Scientist: The target is pyridoxal kinase from Neoptera: MSSNIQHRVLSIQSHVVHGHVGNKSAVFPMQVLGFEVDPINSVQFSNHTGYKQGFKGQVLNEKELAEVYSGLVDNDLHKLYTHLLTGYVGNPTFLREIANILKSLRAVNKKLVYGK

The starting binder is: DDDDDEEELEATREFARFLKKEGFPVIVAYVKDAVNPIQREVIEEYKDILGDDVIVKEFETAEDMAKYIPKALAKRDGLVAIAMSFDAAALYSN

Predicted starting complex, target first:
């Protein structure tokens, strides 16, 4: 485990109250392997979408994603990330914001560019 | 409808071209029976556009995918990983 250089993952994925998808399934295994994982939950749903009676919850839109990320920038925390992990993203404006975040992360952390 | 699907595919192409242009190493990981038809088309777009810059990895279970992703991240910095899940991701597009 690295003592001075921490692998830190910005993880932009779904969250469910019941079940194991997205951030809920990924965070703990990464932590066990010594990663710091900072999750942004792209959705907060009661359960996965395949239930016969459906699901309820909230969806993070691109403005809200940008606002959360700007808080990381304001406190210089964005400089700490070495990896990006995302789930499936079908929404065009949300995906464009993820690209903007990647540009910002690369501009301040050269480790995000290549892990050779 | 079909218009929403086309918008999603075009956004995917735009993002994949961005990843290619910037030279990000990319993994697209998915569970065999947990992707819907539009997600399969998305996977094909990443393969087509990124070519040698993407590793596309299929898993039998979400548990196997969850074990793989941390190991892949540990091997290189700067990795962009896209973990596809039928359960949550399908709703994100709507």
């Amino acid at each position: 485990m690295s003592s001075n250089i921490q692998h830190r993952v910005l993880s932009i994925q779904s969250h469910v109250v019941h079940g194991h998808v997205g951030n809920k399934s990924a965070v703990f295994p990464m932590q066990v392997l010594g990663f710091e994982v900072d999750p942004i939950n792209s959705v907060q749903f009661s359960n996965h979408t395949g239930y016969k009676q459906g699901f309820k919850g909230q969806v993070l839109n691109e403005k809200e994603l940008a606002e959360v990320y700007s808080g990381l920038v304001d406190n210089d925390l964005h400089k700490l990330y070495t990896h990006l992990l995302t789930g499936y993203v079908g929404n065009p404006t949300f995906l464009r914001e993820i690209a903007n975040i990647l540009k910002s992360l690369r501009a301040v952390n050269k480790k995000l560019v290549y892990g050779k | 409808d079909d218009d929403d699907d086309e918008e999603e595919l075009e956004a995917t192409r735009e993002f994949a071209r961005f990843l290619k242009k910037e030279g990000f190493p990319v993994i697209v990981a998915y569970v065999k029976d947990a992707v819907n038809p539009i997600q399969r088309e998305v996977i094909e777009e990443y393969k087509d556009i990124l070519g040698d810059d993407v590793i596309v990895k299929e898993f039998e279970t979400a548990e196997d995918m969850a074990k793989y992703i941390p190991k892949a991240l540990a091997k290189r910095d700067g990795l962009v990983a896209i973990a596809m899940s039928f359960d949550a991701a399908a709703l994100y597009s709507n």

All structures and binding outcomes here are computed, not measured.

Is F15I+K75S+A89L predicted to make a better or a worse binder? The binder's Phe15 rests against target Leu95, Ile98, Ala99 and Leu102, its Ala89 meets target Tyr88, and its Lys75 has no lasting contact.

Colleague: A far worse one, as predicted. Ile15 reaches only Leu95 and Ala99, while Ser75 and Leu89 find no steady partner. The shorter isoleucine probably underfills that hydrophobic patch, though the other mutations may contribute.

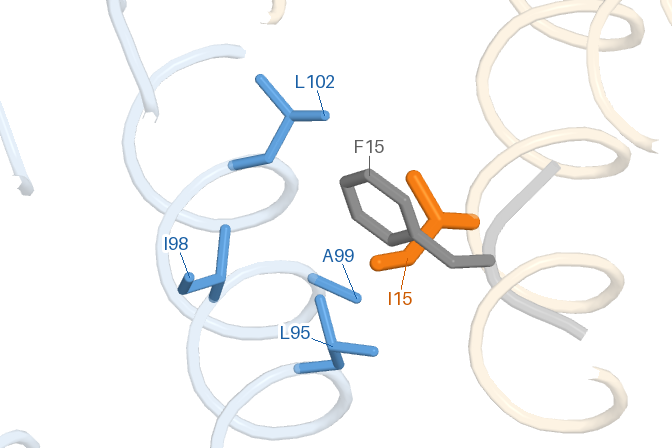
F15I beside target Leu95, Ile98, Ala99 and Leu102, with the old side chain gray, the new one orange and target residues blue. Each close-up shows one of several predicted models, with close polar atoms joined by dashes; the text goes by what most predictions agree on, which may be fewer bonds.

Scientist: Give a verdict on A11Y+F15M+Y92I: is predicted binding tighter, looser or the same? Besides Phe15, this replaces the binder's Ala11, against target Pro92, and its Tyr92, against target Val43.

Colleague: Much looser, by prediction. No reliable bound arrangement emerges, so new contacts are unknown. Tyrosine may be too bulky for alanine's place, and methionine lacks phenylalanine's flat ring.

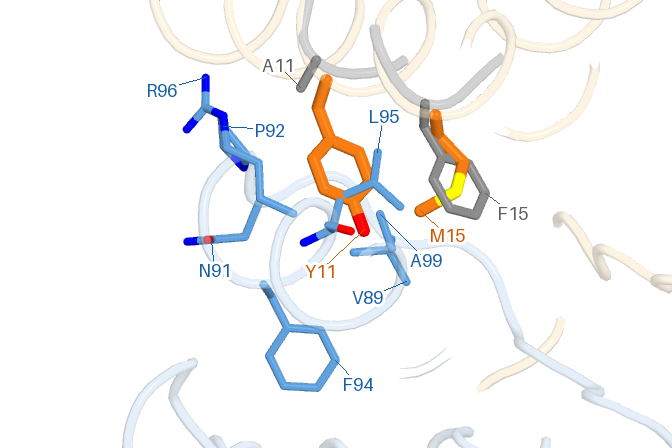
A11Y+F15M overlaid on the earlier pose, near target Pro92, Leu95 and Ala99.

Scientist: Is F15M+L19Y+P70L an upgrade or a downgrade? Along with Phe15, it changes the binder's Leu19, which grazes target Leu102, and its Pro70, which lies against target Pro29, Met30 and Leu33.

Colleague: A large predicted downgrade, again without a trustworthy placement. Every design replacing Phe15 so far fares badly, suggesting the ring matters, but none changes it alone.

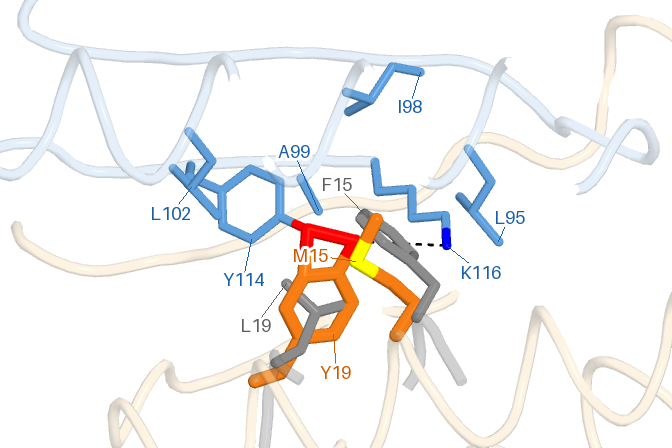
F15M+L19Y near target Leu95, Ile98, Ala99 and Leu102.

Scientist: What does F18P+M84F do to the complex? The binder's Phe18 covers target Ala99, Leu102 and Lys103, and its Met84 touches target Tyr88.

Colleague: It is predicted to weaken it greatly. Phe84 still meets Tyr88, but Pro18 only brushes target Arg106. The binder shifts, and its Glu22 loses a backbone hydrogen bond to Arg106. Proline, lacking an amide hydrogen, probably distorts the first helix.

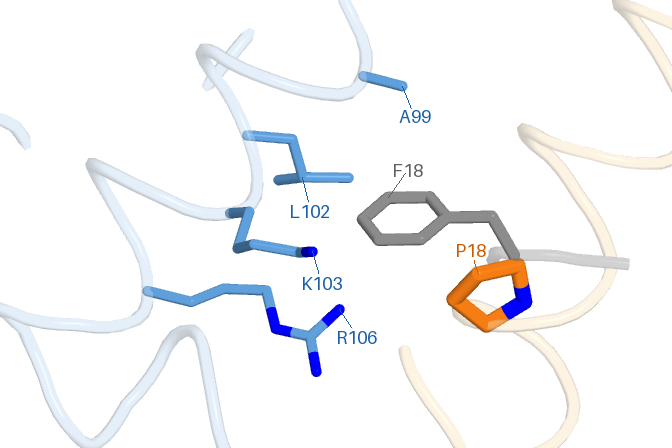
F18P beside target Ala99, Leu102, Lys103 and Arg106.

Scientist: Is L73R+R76I+L91K predicted to bind better or worse? The binder's Leu73 nestles among target Met30, Phe35 and His83, and both it and Arg76 make backbone hydrogen bonds to His83. Its Leu91 touches target Phe45 and Thr49.

Colleague: Far worse, in the predictions, with no dependable pose. Putting arginine's charge into a largely hydrophobic site is a plausible cause, though unproven.

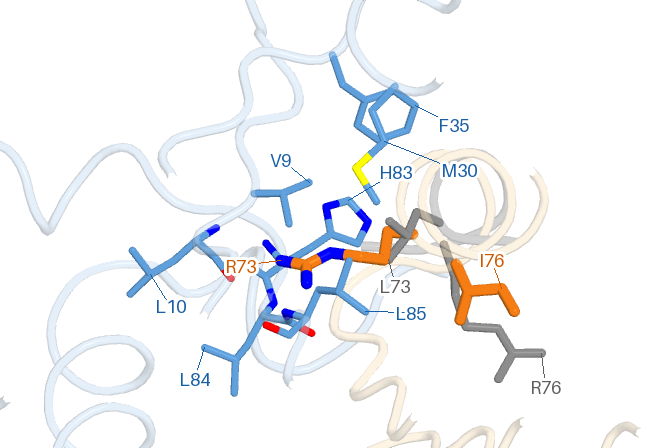
L73R+R76I overlaid on the earlier pose, near target Met30, Phe35 and His83.

Scientist: Is the modelled binding tighter, looser or the same for E22R+R76E+D87E? The binder's Glu22 forms a salt bridge with target Arg106, its Arg76 has that bond to His83, and its Asp87 skims target Val21.

Colleague: Much looser is the prediction, and the binder's position is uncertain. Arg22 would face another positive charge, so repulsion may replace attraction, but position 76 reverses its charge too.

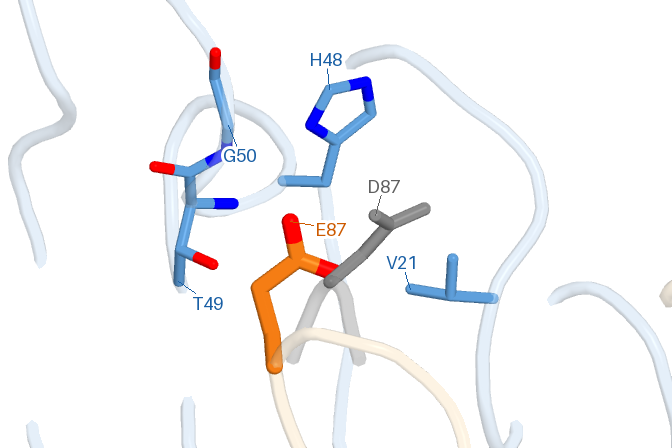
D87E overlaid on the earlier pose, near target Val21, His48 and Thr49.

Scientist: Is L73F+L91N+Y92G an upgrade or a downgrade? The binder's Leu73 sits by target Met30, Phe35 and His83, its Leu91 by target Phe45 and Thr49, and its Tyr92 by target Val43.

Colleague: A predicted upgrade, and it becomes the parent sequence. Phe73 keeps leucine's contacts and adds target Val9 and Leu85, probably filling the site more completely. The binder's Asn91 meets target Val59 and Asn91 and hydrogen-bonds to the backbone of target Leu60, while Gly92 contributes little contact. Either end of the change could supply the gain.

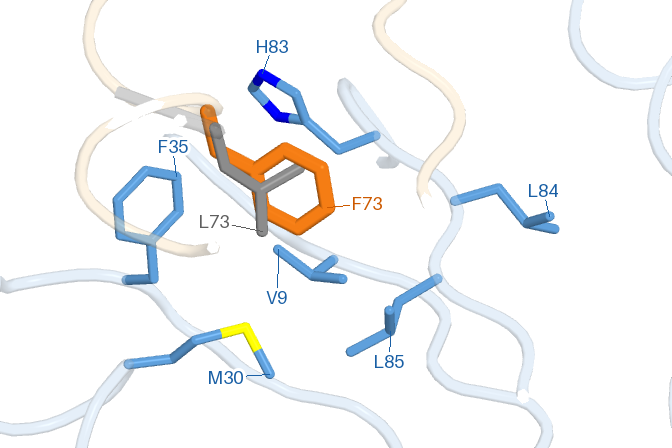
L73F among target Val9, Met30, Phe35, His83 and Leu85.

Scientist: What does E14R+F24Q+I69L do to the complex? The binder's Glu14 pairs with target Arg96, its Phe24 leans on target Leu102 and Arg106, and its Ile69 on target Leu85.

Colleague: It weakens the modelled complex. Arg14 has no stable partner, Gln24 hydrogen-bonds to Arg106 but leaves Leu102, and Leu69 hardly reaches Leu85. One new hydrogen bond seems not to repay the lost salt bridge and hydrophobic contact.

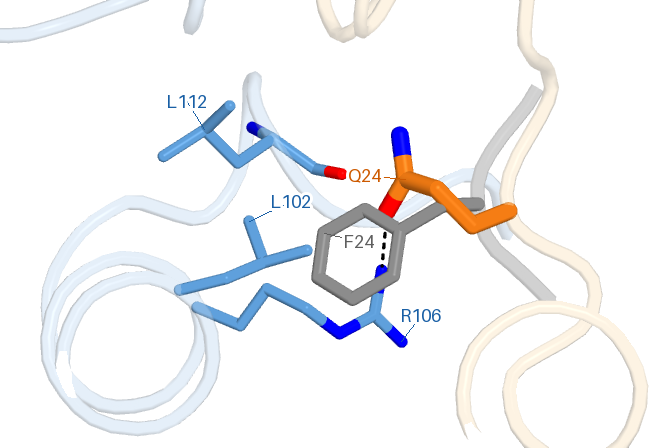
F24Q beside target Leu102, Arg106 and Leu112.

Scientist: Is P70F+I82S expected to make a better or a worse binder? The binder's Pro70 now touches target Pro29, Met30, Leu33 and Phe35, and its Ile82, in the third strand, touches target Thr86.

Colleague: A worse one, as computed. Phe70 gains target Ala26 but loses Phe35, and Ser82 meets target Gly115 instead. The binder shifts, pulling its Ile69 off Leu85. The large ring may not fit where compact proline does.

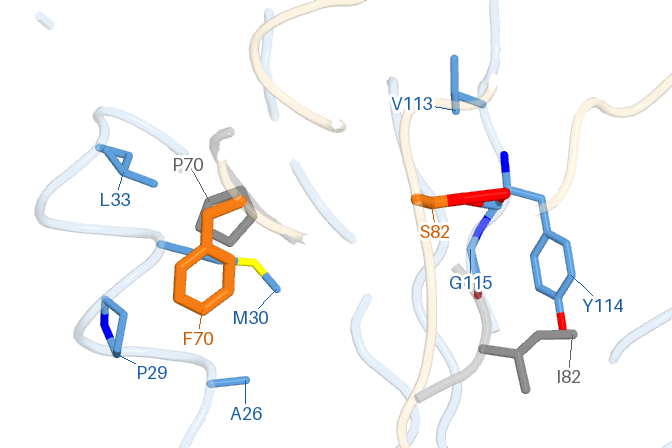
P70F+I82S near target Ala26, Pro29, Met30, Leu33 and Gly115.

Scientist: Your verdict on E8I+A74K? The binder's Glu8 lies against target Tyr88 and Gly90, hydrogen-bonding to the tyrosine, and its Ala74 touches target Phe35.

Colleague: Tighter predicted binding, so both mutations join the parent sequence. Ile8 keeps both neighbours without the hydrogen bond, and binder Val42 also reaches Tyr88. Lys74 lies along target Leu33 and Phe35 and hydrogen-bonds to the Leu33 backbone. Isoleucine may suit the aromatic surface, while lysine offers a greasy stem and a polar tip, but their effects cannot be separated.

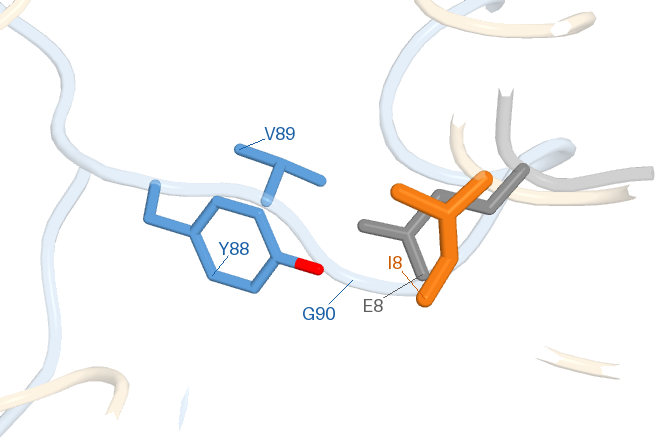
E8I beside target Tyr88, Val89 and Gly90.

Scientist: Upgrade or downgrade for F24K+Q39E+D77F? The binder's Phe24 touches target Leu102 and Arg106, its Gln39 meets target Tyr88, and its Asp77 lightly contacts a patch including target His7 and Thr82.

Colleague: A steep downgrade, by prediction. Glu39 keeps Tyr88 and Phe77 rests on Thr82, but Lys24 loses Leu102 and sits against the like-charged Arg106. Binder Glu22 also loses its backbone bond there. As with glutamine, a polar residue at 24 may leave Leu102 poorly covered.

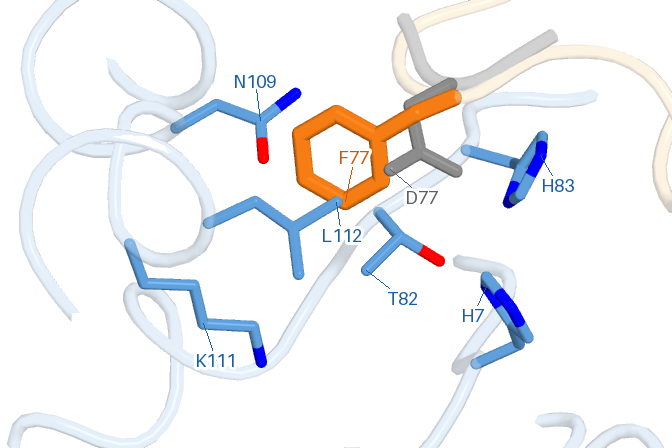
D77F near target His7, Thr82, His83 and Lys111.

Scientist: How does P70L+R76K+I82A affect the complex? The binder's Pro70 contacts target Met30, Leu33 and Phe35, its Arg76 bonds to target His83, and its Ile82 now just skims target Thr86 and Gly87.

Colleague: It is expected to weaken it. Lys76 preserves the backbone bond and Ala82 still grazes Thr86. Leu70 trades Phe35 for target Pro29, and binder Ile8 leaves Tyr88. Proline may fit best, though shrinking Ile82 could also destabilize the binder.

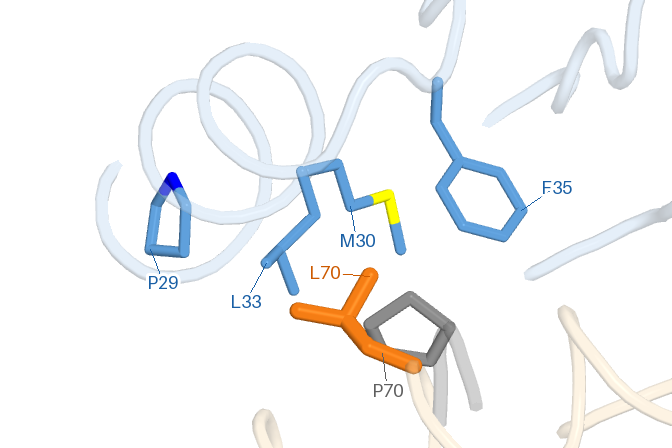
P70L beside target Pro29, Met30, Leu33 and Phe35.

Scientist: Is the prediction better or worse with K71D+F73V? The binder's Lys71 lies against target Leu33, and its Phe73 spans target Val9, Met30, Phe35, His83 and Leu85.

Colleague: A worse predicted binder. Asp71 nearly loses Leu33, and Val73 no longer reaches Val9 or Leu85, the very contacts phenylalanine adds over leucine. That supports a large hydrophobic side chain here, although Asp71 may share the cost.

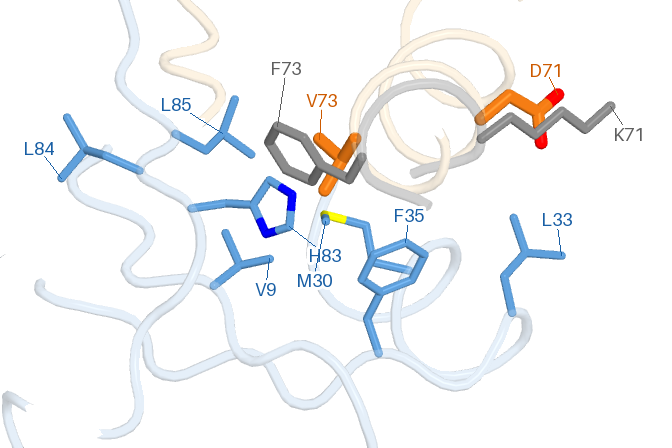
K71D+F73V near target Val9, Met30, Leu33, Phe35 and Leu85.

Scientist: Is computed binding tighter, looser or the same for A89S+A90I? Both binder alanines, in the last helix, only brush target Thr49.

Colleague: About the same in the predictions, so the parent sequence stays. Ser89 has no persistent contact, Ile90 reaches target Ser42 and Phe94, and binder Asp87 leaves target Val21. The gains and losses may simply cancel.

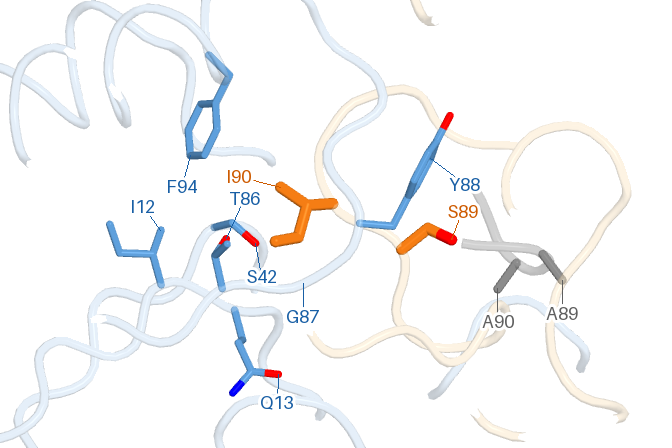
A89S+A90I near target Ser42, Tyr88 and Phe94, with the old binder overlaid on the new pose.

Scientist: Is F18R+D77N an upgrade or a downgrade? The binder's Phe18 covers target Ala99, Leu102 and Lys103, and its Asp77 sits loosely by target His7 and its neighbours.

Colleague: Neither; a predicted sideways move, not carried forward. Arg18 comes close to the positive Lys103, while Asn77 hydrogen-bonds to His7 and binder Leu19 settles against Leu102. These may compensate, but the contacts don't fully explain the tolerance. It hints that proline's earlier trouble involves the backbone more than the missing ring.

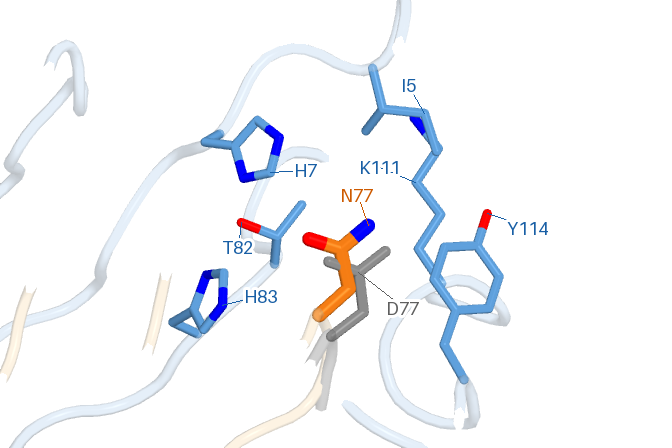
D77N near target His7, Thr82, His83 and Lys111.

Scientist: What does E22P+R76V do to the complex? The binder's Glu22 holds target Arg106 through a salt bridge and a backbone hydrogen bond, and its Arg76 has the backbone bond to target His83.

Colleague: It weakens the computed complex. Both backbone bonds survive and Val76 touches target Tyr114, but the salt bridge goes. Binder Phe15 loses target Leu102, and binder Leu79 loses its backbone pairing with target Leu84. The missing charge and proline's rigidity are plausible causes.

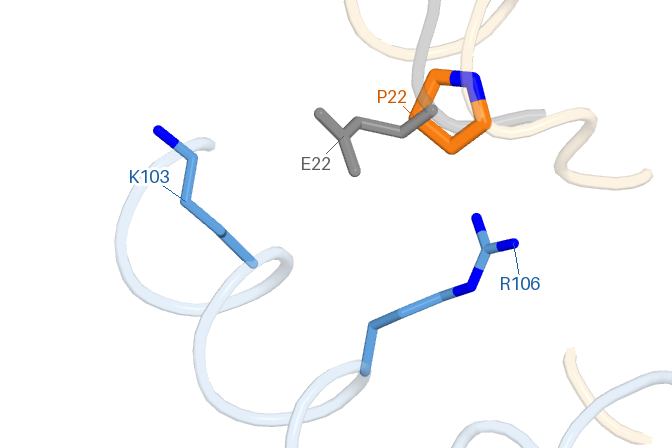
E22P beside target Lys103 and Arg106.

Scientist: Which design comes out best overall?

Colleague: The one carrying E8I+L73F+A74K+L91N+Y92G, predicted to bind better than the start, with a confidently modelled interface: DDDDDEEILEATREFARFLKKEGFPVIVAYVKDAVNPIQREVIEEYKDILGDDVIVKEFETAEDMAKYIPKAFKKRDGLVAIAMSFDAAANGSN

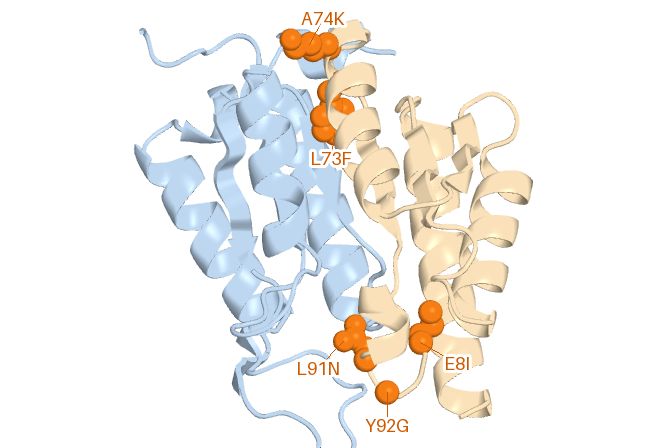
The final complex, with the target pale blue, the binder pale orange and side chains that differ from the start as orange spheres.

Scientist: So what does this target want from a binder?

Colleague: The predictions favor hydrophobic contact on either side of a paired strand, although mutations always come in groups, so individual preferences are inferred. Binder Leu79, Ala81 and Ala83 pair through their backbones with target Leu84 and Thr86. On one side, binder Phe15 and Phe24 cover the target helix around Leu102, with acidic Glu14 and Glu22 facing target Arg96 and Arg106. Nearby, small Ala11 meets target Pro92, and hydrophobic Ile8 meets target Tyr88.

On the other side, they favor a large aromatic at binder position 73, reaching target Val9 and Leu85, with compact Pro70 and long Lys74 against target Leu33 and Phe35. Binder positions 18, 77, 89 and 90 tolerate some change.

They disfavor proline in the first helix, positive charges facing the target's arginines, polar replacements for Phe24, bulk at 70, and smaller or charged residues at 73.